# A minibinder against a YraN family protein

The site on this YraN family protein from Thermosynechococcus poses a problem of mixed chemistry. A helix presents aliphatic side chains between an arginine and a glutamate, with a proline and tryptophan loop on one side and strands carrying cysteine and phenylalanine on the other. A binder has to cover the nonpolar surface while accommodating the charges around it.

Target sequence: MRHVGDRGEAVVAAWLQTQRCQILAQNWSCPWGELDIVACDSEGAVHFVEVKTRRSHNWDSDGLGAISPSKQRRLILAAQAFLECQPQWQDRPCCFDVALVRYRAGTYRLHRYLEHAFTLDFTN

Starting minibinder, 66 residues: NNVPPGALSPAQMRALKRRTVREMSEEMHAAGDRAGLRKFLEEAIGYARFPKSRAAFLALQRRFLD

In silico complex, binder last:
């Protein structure tokens, strides 16, 4: 399905490439959810990037970049499904990031990129 | 080891999958959503590539669905 977010994702993918990241997948899906962008950085870590596009309001609010617990769970399952299907990436460190894109006057621009956008309690 | 702060190791990712499936199963069970729980666990079992994960998901199926 095409929507306003597709162009926001393209802007983020292009920006990641300028940061020496390799784009591994875009709009990858499985039964539990979808991954907007999957990228590998120059140090070999895999980033699962959620792209959020806003039309000009509230990107400076306290809720900026927040991902609901339900969405976090779906991203976790989709990321793990991706890794299980991709042996060459299975043994890499992983990060969950959020890219905030602003849409204004027909233009999409990366406003902020948040590495490790949600912290998961991984008590051992 | 060389896992950056805030990043997840491969072992942590696998453990996170098992925890996430367990927590979602417990919530669906508590909500009385047996049809959703059955479908969810069948999919999780079918996609499990690691024996420890498959065993954990089969145990959840026995626990909640007989």
């Amino acid at each position: 399905m095409r929507h306003v977010g597709d162009r926001g994702e393209a802007v983020v993918a292009a920006w990641l490439q300028t940061q020496r990241c390799q784009i591994l997948a875009q709009n990858w899906s499985c039964p539990w959810g979808e991954l907007d962008i999957v990228a590998c950085d120059s140090e070999g870590a895999v980033h699962f990037v959620e792209v959020k596009t806003r039309r000009s309001h509230n990107w400076d609010s306290d809720g900026l970049g927040a991902i609901s617990p339900s969405k976090q769970r779906r991203l976790i399952l989709a990321a793990q499904a991706f890794l299980e299907c991709q042996p060459q990436w299975q043994d890499r460190p992983c990060c969950f990031d959020v890219a905030l894109v602003r849409y204004r006057a027909g233009t999409y621009r990366l406003h902020r990129y948040l590495e490790h956008a949600f912290t998961l309690d991984f008590t051992n | 080891n060389n896992v950056p702060p805030g990043a997840l190791s491969p072992a942590q990712m696998r453990a996170l999958k098992r925890r996430t499936v367990r927590e979602m199963s417990e919530e669906m069970h508590a909500a009385g959503d047996r049809a959703g729980l059955r479908k969810f666990l069948e999919e999780a079992i079918g996609y499990a590539r690691f024996p420890k994960s498959r065993a954990a998901f089969l145990a959840l199926q026995r626990r909640f669905l007989d």

All structures here are computed, and each effect comes from comparing predicted interfaces, with nothing measured. Each mutant is made from the best design so far, the parent, and judged against it. Target residues are always labelled as such; the rest belong to the binder.

## The first helix and its flanks

For L16→V, R19→K and F40→L together, predicted affinity declines from the parent's. In the first helix, V16 keeps leucine's contacts with target I76, L120 and F122, but K19 loses arginine's hydrogen bond to the backbone of target D121. In the second helix, L40 hardly reaches target W32 and L77, which phenylalanine covers. Either loss could be responsible.

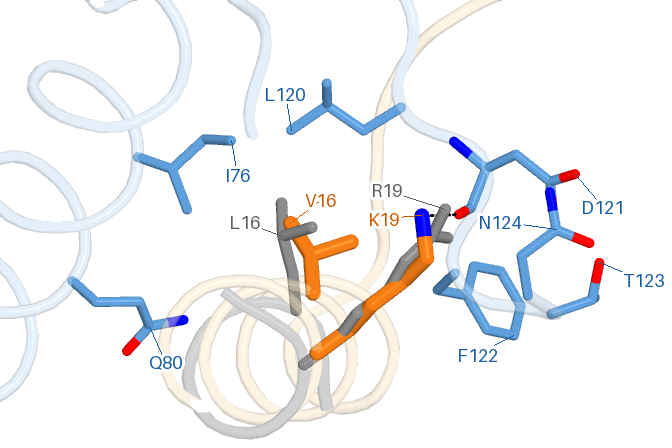
L16→V and R19→K near target I76, L120, D121 and F122, with old side chains gray, new ones orange and target residues blue. Here and below, any dashes link polar atoms that lie close in one sampled model; some don't hold up in repeat predictions, and the text doesn't count them.

With E23→S and M24→Q in place, the modelled binder engages the target less well than the parent. Position 23 only grazes target R73 either way. M24 lies against target R73 and L77, and glutamine largely gives up that packing, so removing a nonpolar side chain from this face of the first helix is the likelier cost.

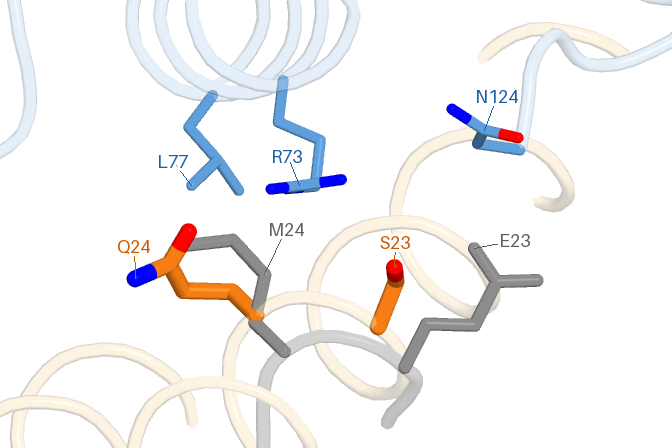
M24→Q and E23→S beside target R73 and L77.

The pair E27→D and F50→V makes no real difference to predicted complex formation. The shorter acid still forms the salt bridge to target R73. F50, in the loop after the second helix, rests on target E84, whereas valine finds no stable partner, which suggests that this contact is dispensable.

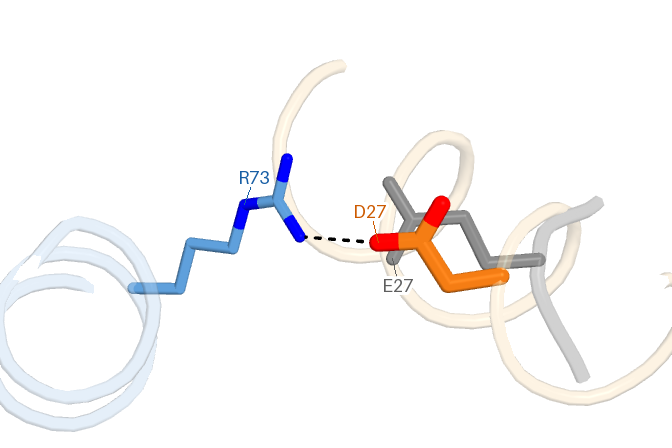
E27→D beside target R73.

When it comes to M13→Q with E27→D, predicted binding gets worse. D27 again keeps its salt bridge, so suspicion falls on position 13. Methionine there reaches from the first helix to target C94 and F96. Glutamine keeps the cysteine contact and hydrogen bonds to the backbone of target R92, but both it and L8 lose target F96. An amide seems a poor match for this nonpolar patch.

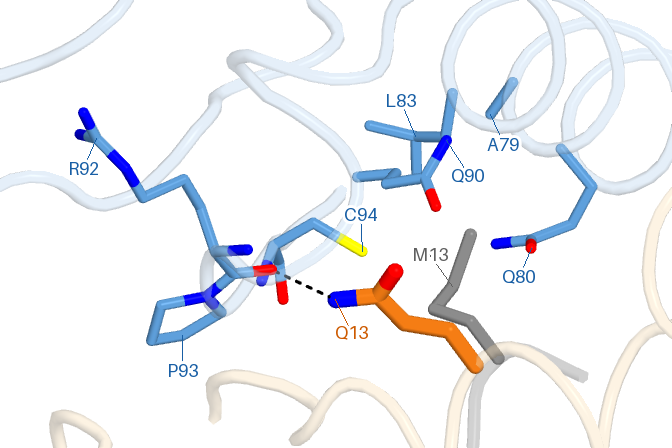
M13→Q among target Q80, R92 and C94.

The computed affinity of the L8→A, L16→W, F50→E mutant is about level with the parent's. In the N-terminal loop, A8 loses target F96 but retains the main-chain hydrogen bond to target C94. W16 spreads over target I76, F118, T119 and L120, while E50 scarcely meets target E84. The larger ring may offset lost packing, or each change may matter little.

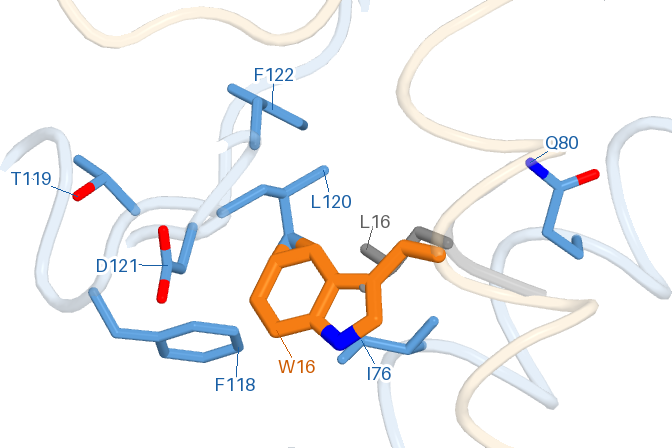
L16→W with target I76, F118, T119 and L120.

With M13→Q and K17→D, the target is predicted to be engaged far less well, and the binder sits differently. Q13 hydrogen bonds to target Q80 but leaves target C94 and F96. K17 lies along target Q80 and pairs with target E84; aspartate does neither. Introducing an acid near that glutamate plausibly compounds the loss of methionine.

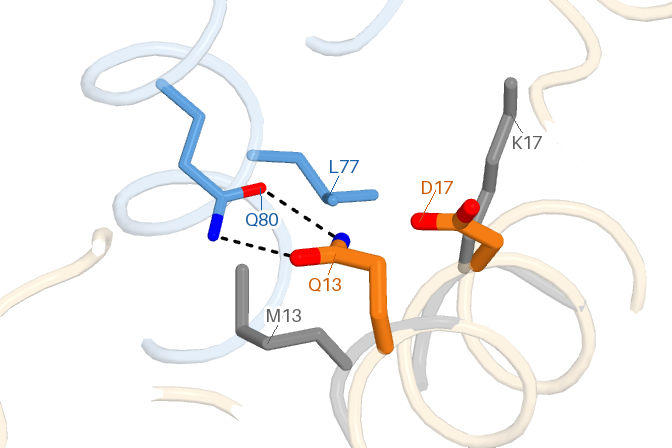
M13→Q and K17→D near target L77 and Q80, with the old binder laid onto the new pose.

Combining R19→V and E27→K brings a loss in predicted complex formation. V19 touches target F122, but its side chain cannot hydrogen bond to the backbone of target D121. K27 puts a positive charge beside target R73, replacing a salt bridge with probable repulsion. Both mutations may contribute.

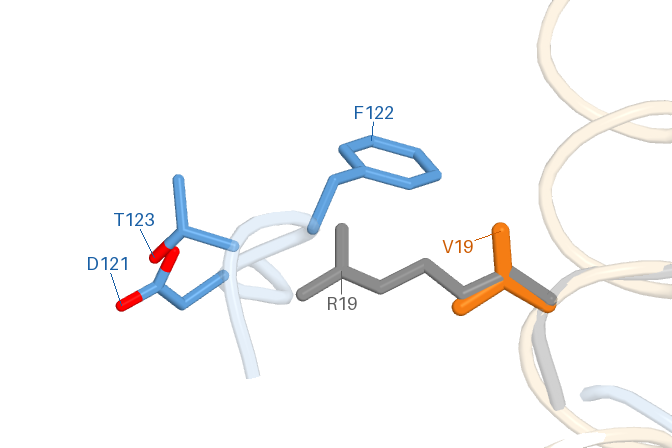
R19→V beside target D121, F122 and T123.

As for T20→I with E43→D, predicted binding gets better. T20 sits against target R73 and L77, and isoleucine extends that contact to target I76. M13 also picks up target A79, although M24 lets go of target L77. On the second helix, D43 meets target P31 and W32 just as glutamate does. A nonpolar side chain on the target helix's aliphatic face is the natural explanation, though neither mutation is tested alone. Both are carried forward in the new parent.

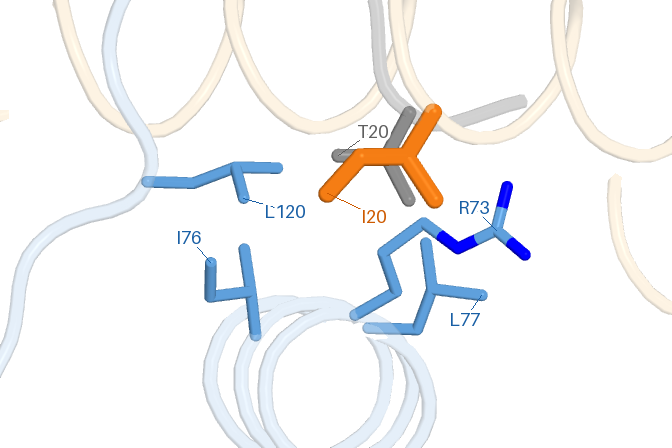
T20→I against target R73, I76 and L77.

Expected affinity falls below this parent's with L8→V, L16→I and E27→R. V8 keeps the main-chain bond but trades target F96 for target L120, and I16 holds target I76 while adding neighbouring contacts. R27 faces target R73, recreating the like-charge pairing seen with lysine, which is the clearest suspect.

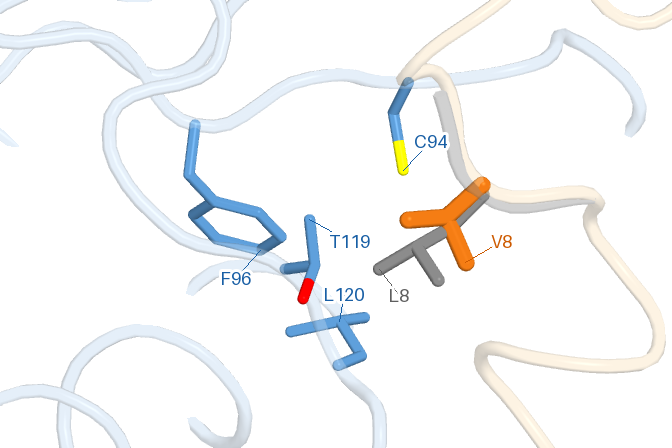
L8→V near target C94, F96 and L120.

Carrying L8→V, R19→Q and I20→M, the binder is predicted to engage the target far less well than the parent. V8 shifts as before. Q19 exchanges arginine's hydrogen bonds to the backbone of target D121 and F122 for bonding to that of target T123. M20 touches the same residues as isoleucine, though a flexible chain may fit them less snugly. The contacts alone do not explain so large a drop.

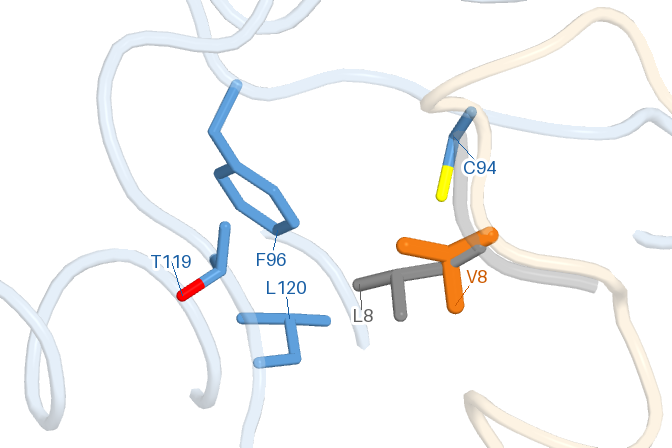
L8→V with target C94, F96, T119 and L120.

## The second helix, its loop and the target's arginine

The modelled consequence of A48→K and F50→I is a loss in complex formation. K48 finds no lasting partner, while I50 reaches target W32 and A81 as well as target E84. Its neighbours give ground, however: Y47 loses target W32, and R49 loses its packing and backbone hydrogen bond with target E84. The rearranged loop apparently sacrifices more than it gains.

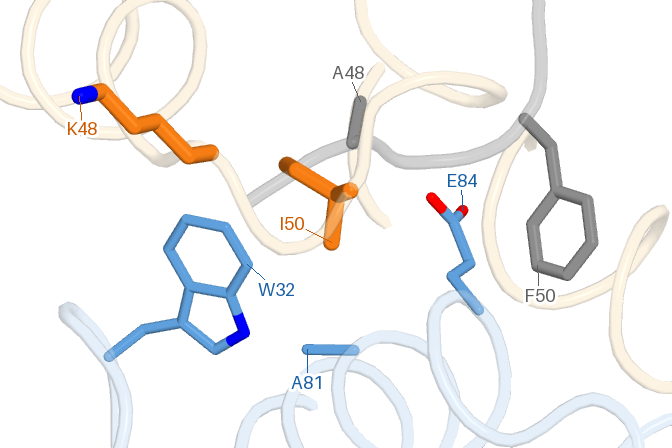
F50→I and A48→K near target W32, A81 and E84, with the old binder laid onto the new pose.

For E27→D, Y47→F and F50→L, predicted binding weakens. F47 keeps tyrosine's seat on target C30, P31, W32 and A81, losing only target C85, and L50 just brushes target E84. Here D27 fails to bridge to target R73, so aspartate's reach looks marginal, adequate in some settings but not in others.

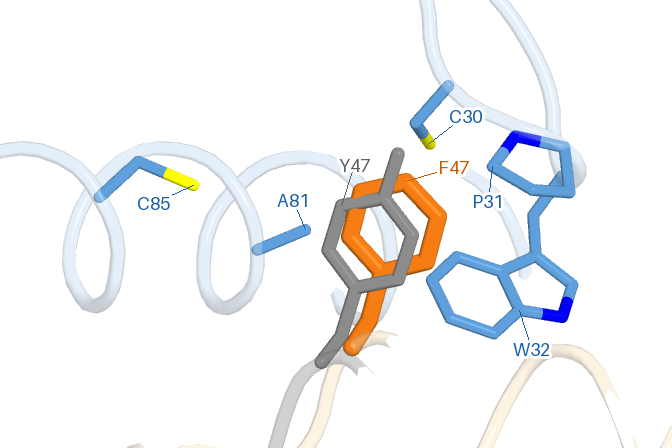
Y47→F among target C30, P31, W32, A81 and C85.

Computed affinity with E27→N and F50→L is lower than the parent's. The neutral amide makes no persistent contact, and L50 again only skims target E84. Since earlier mutants give up the contact at position 50 without evident cost, the missing salt bridge to target R73 is the more probable cause.

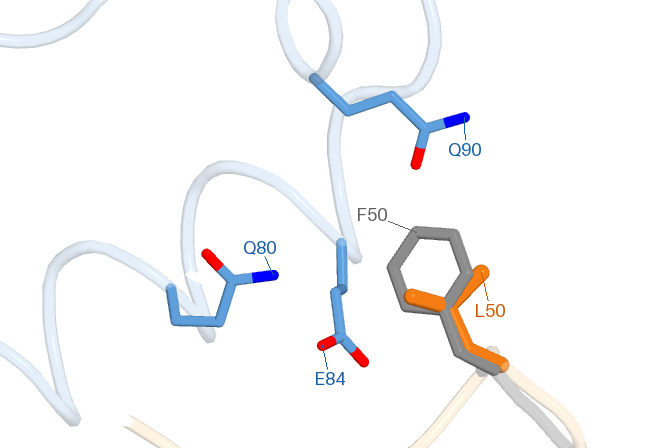
F50→L near target Q80, E84 and Q90.

With M24→I and A44→L, the model has the target engaged less well than by the parent. I24 still lies against target R73. L44 now presses on target W32, which alanine hardly reaches, but F40 loses its own contact with that ring. Leucine may be displacing a better partner, though a cost from branching at position 24 cannot be excluded.

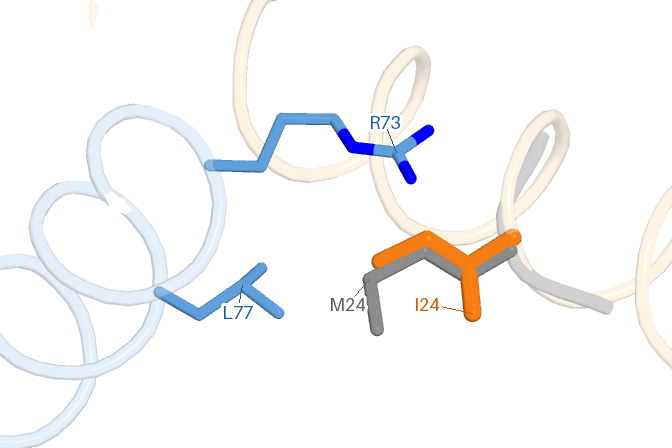
M24→I beside target R73 and L77.

## The N-terminal loop and the start of the first helix

Together, L8→A, V21→I and F50→A leave predicted complex formation about unchanged. A8 preserves the main-chain bond to target C94, which needs no particular side chain. I21 makes fuller contact with target L77 than valine does, while A50 leaves the interface and R49 loses its backbone bond to target E84. Small gains and losses may cancel.

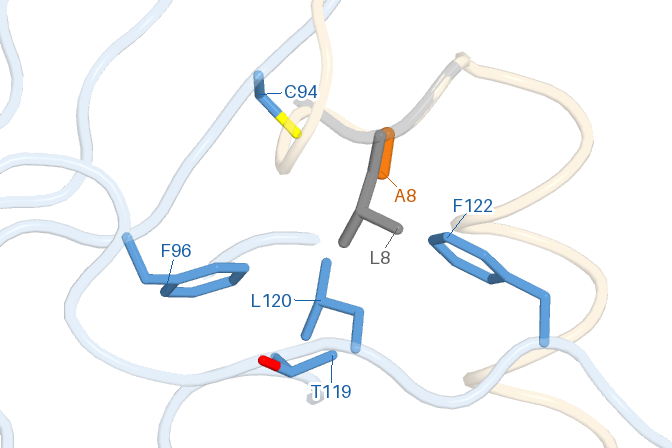
L8→A near target C94, F96 and F122.

In the case of P10→A, Q12→E and M13→L, predicted binding stays roughly where it was. Unlike glutamine, L13 keeps both target C94 and F96, supporting the idea that this position needs nonpolar bulk. A10 loses target R92 and E12 loses target F122, while R14 gains a salt bridge to target D91. The parent is retained.

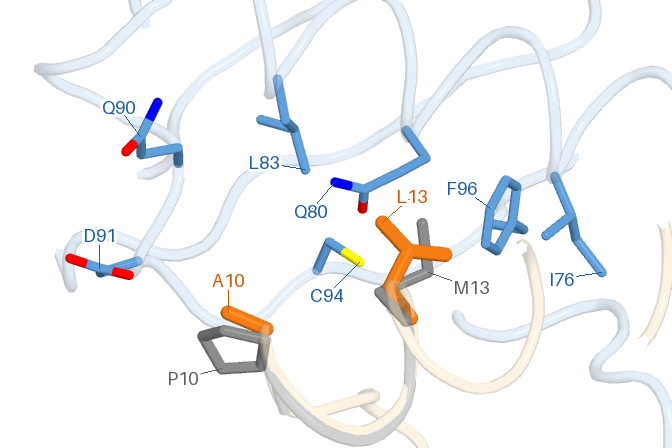
M13→L and P10→A with target Q80, D91, C94 and F96.

Predicted affinity declines with L8→Q, R14→G and Y47→R. Q8 keeps the main-chain bond but leaves target F96, and M13 slips off target A79 and C94. Glycine removes little direct contact, though it may loosen the helix. R47 gains a salt bridge to target E84 while abandoning target C30, P31 and W32, probably a poor exchange for tyrosine's broad packing.

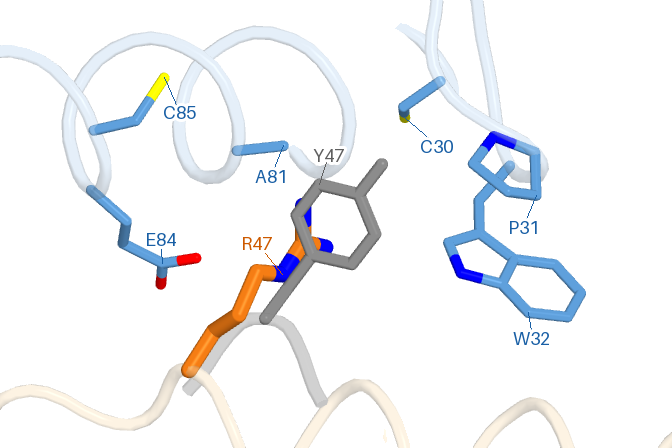
Y47→R among target P31, W32, A81 and E84.

With A7→Q, P10→A and K17→V in place, the target is predicted to be engaged better than by the parent. Q7 lies against target C95 and H116, which alanine only grazes. A10 stays on target D91, and R14 again forms a salt bridge to that aspartate, as in the other P10→A mutant. V17 keeps target Q80 without lysine's bridge to target E84, and M13 adds target I76. That bridge is evidently not essential, so any harm from K17→D more likely reflects aspartate itself. No single mutation can take the credit, and all three are kept.

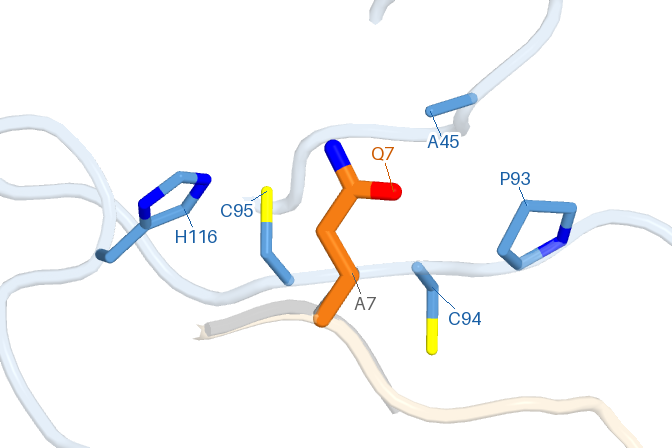
A7→Q beside target P93, C94, C95 and H116.

## The whole interface

The best design combines A7→Q, P10→A, K17→V, T20→I and E43→D. It is predicted to bind far better than the starting design, and its interface is modelled with confidence.

Final sequence: NNVPPGQLSAAQMRALVRRIVREMSEEMHAAGDRAGLRKFLEDAIGYARFPKSRAAFLALQRRFLD

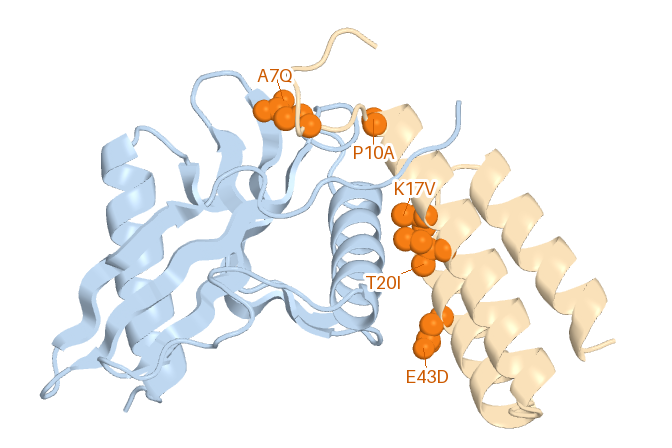
The final complex, with the target pale blue, the binder pale orange and side chains that differ from the start as orange spheres.

The predictions favor a nonpolar face on the first helix: methionine or leucine at 13 against target C94 and F96, a hydrophobic residue at 16 on target I76, isoleucine at 20 across target R73, I76 and L77, and methionine at 24. Around that face they favor glutamate at 27, which reaches target R73 more reliably than aspartate, arginine at 19, and arginine at 14 near target D91. Because mutations always come in groups, these assignments remain inferences.

On one flank, the favored design has the backbone of residue 8 bonded to target C94, with glutamine at 7 alongside. On the other, aromatic F40 and Y47 cover target W32. Position 50 tolerates several side chains, and position 17 needs no positive charge. The predictions argue against glutamine at 13 or 24, a positive or neutral residue at 27, aspartate at 17, and changes around 44, 48 and 50 that draw the aromatics off the target's tryptophan.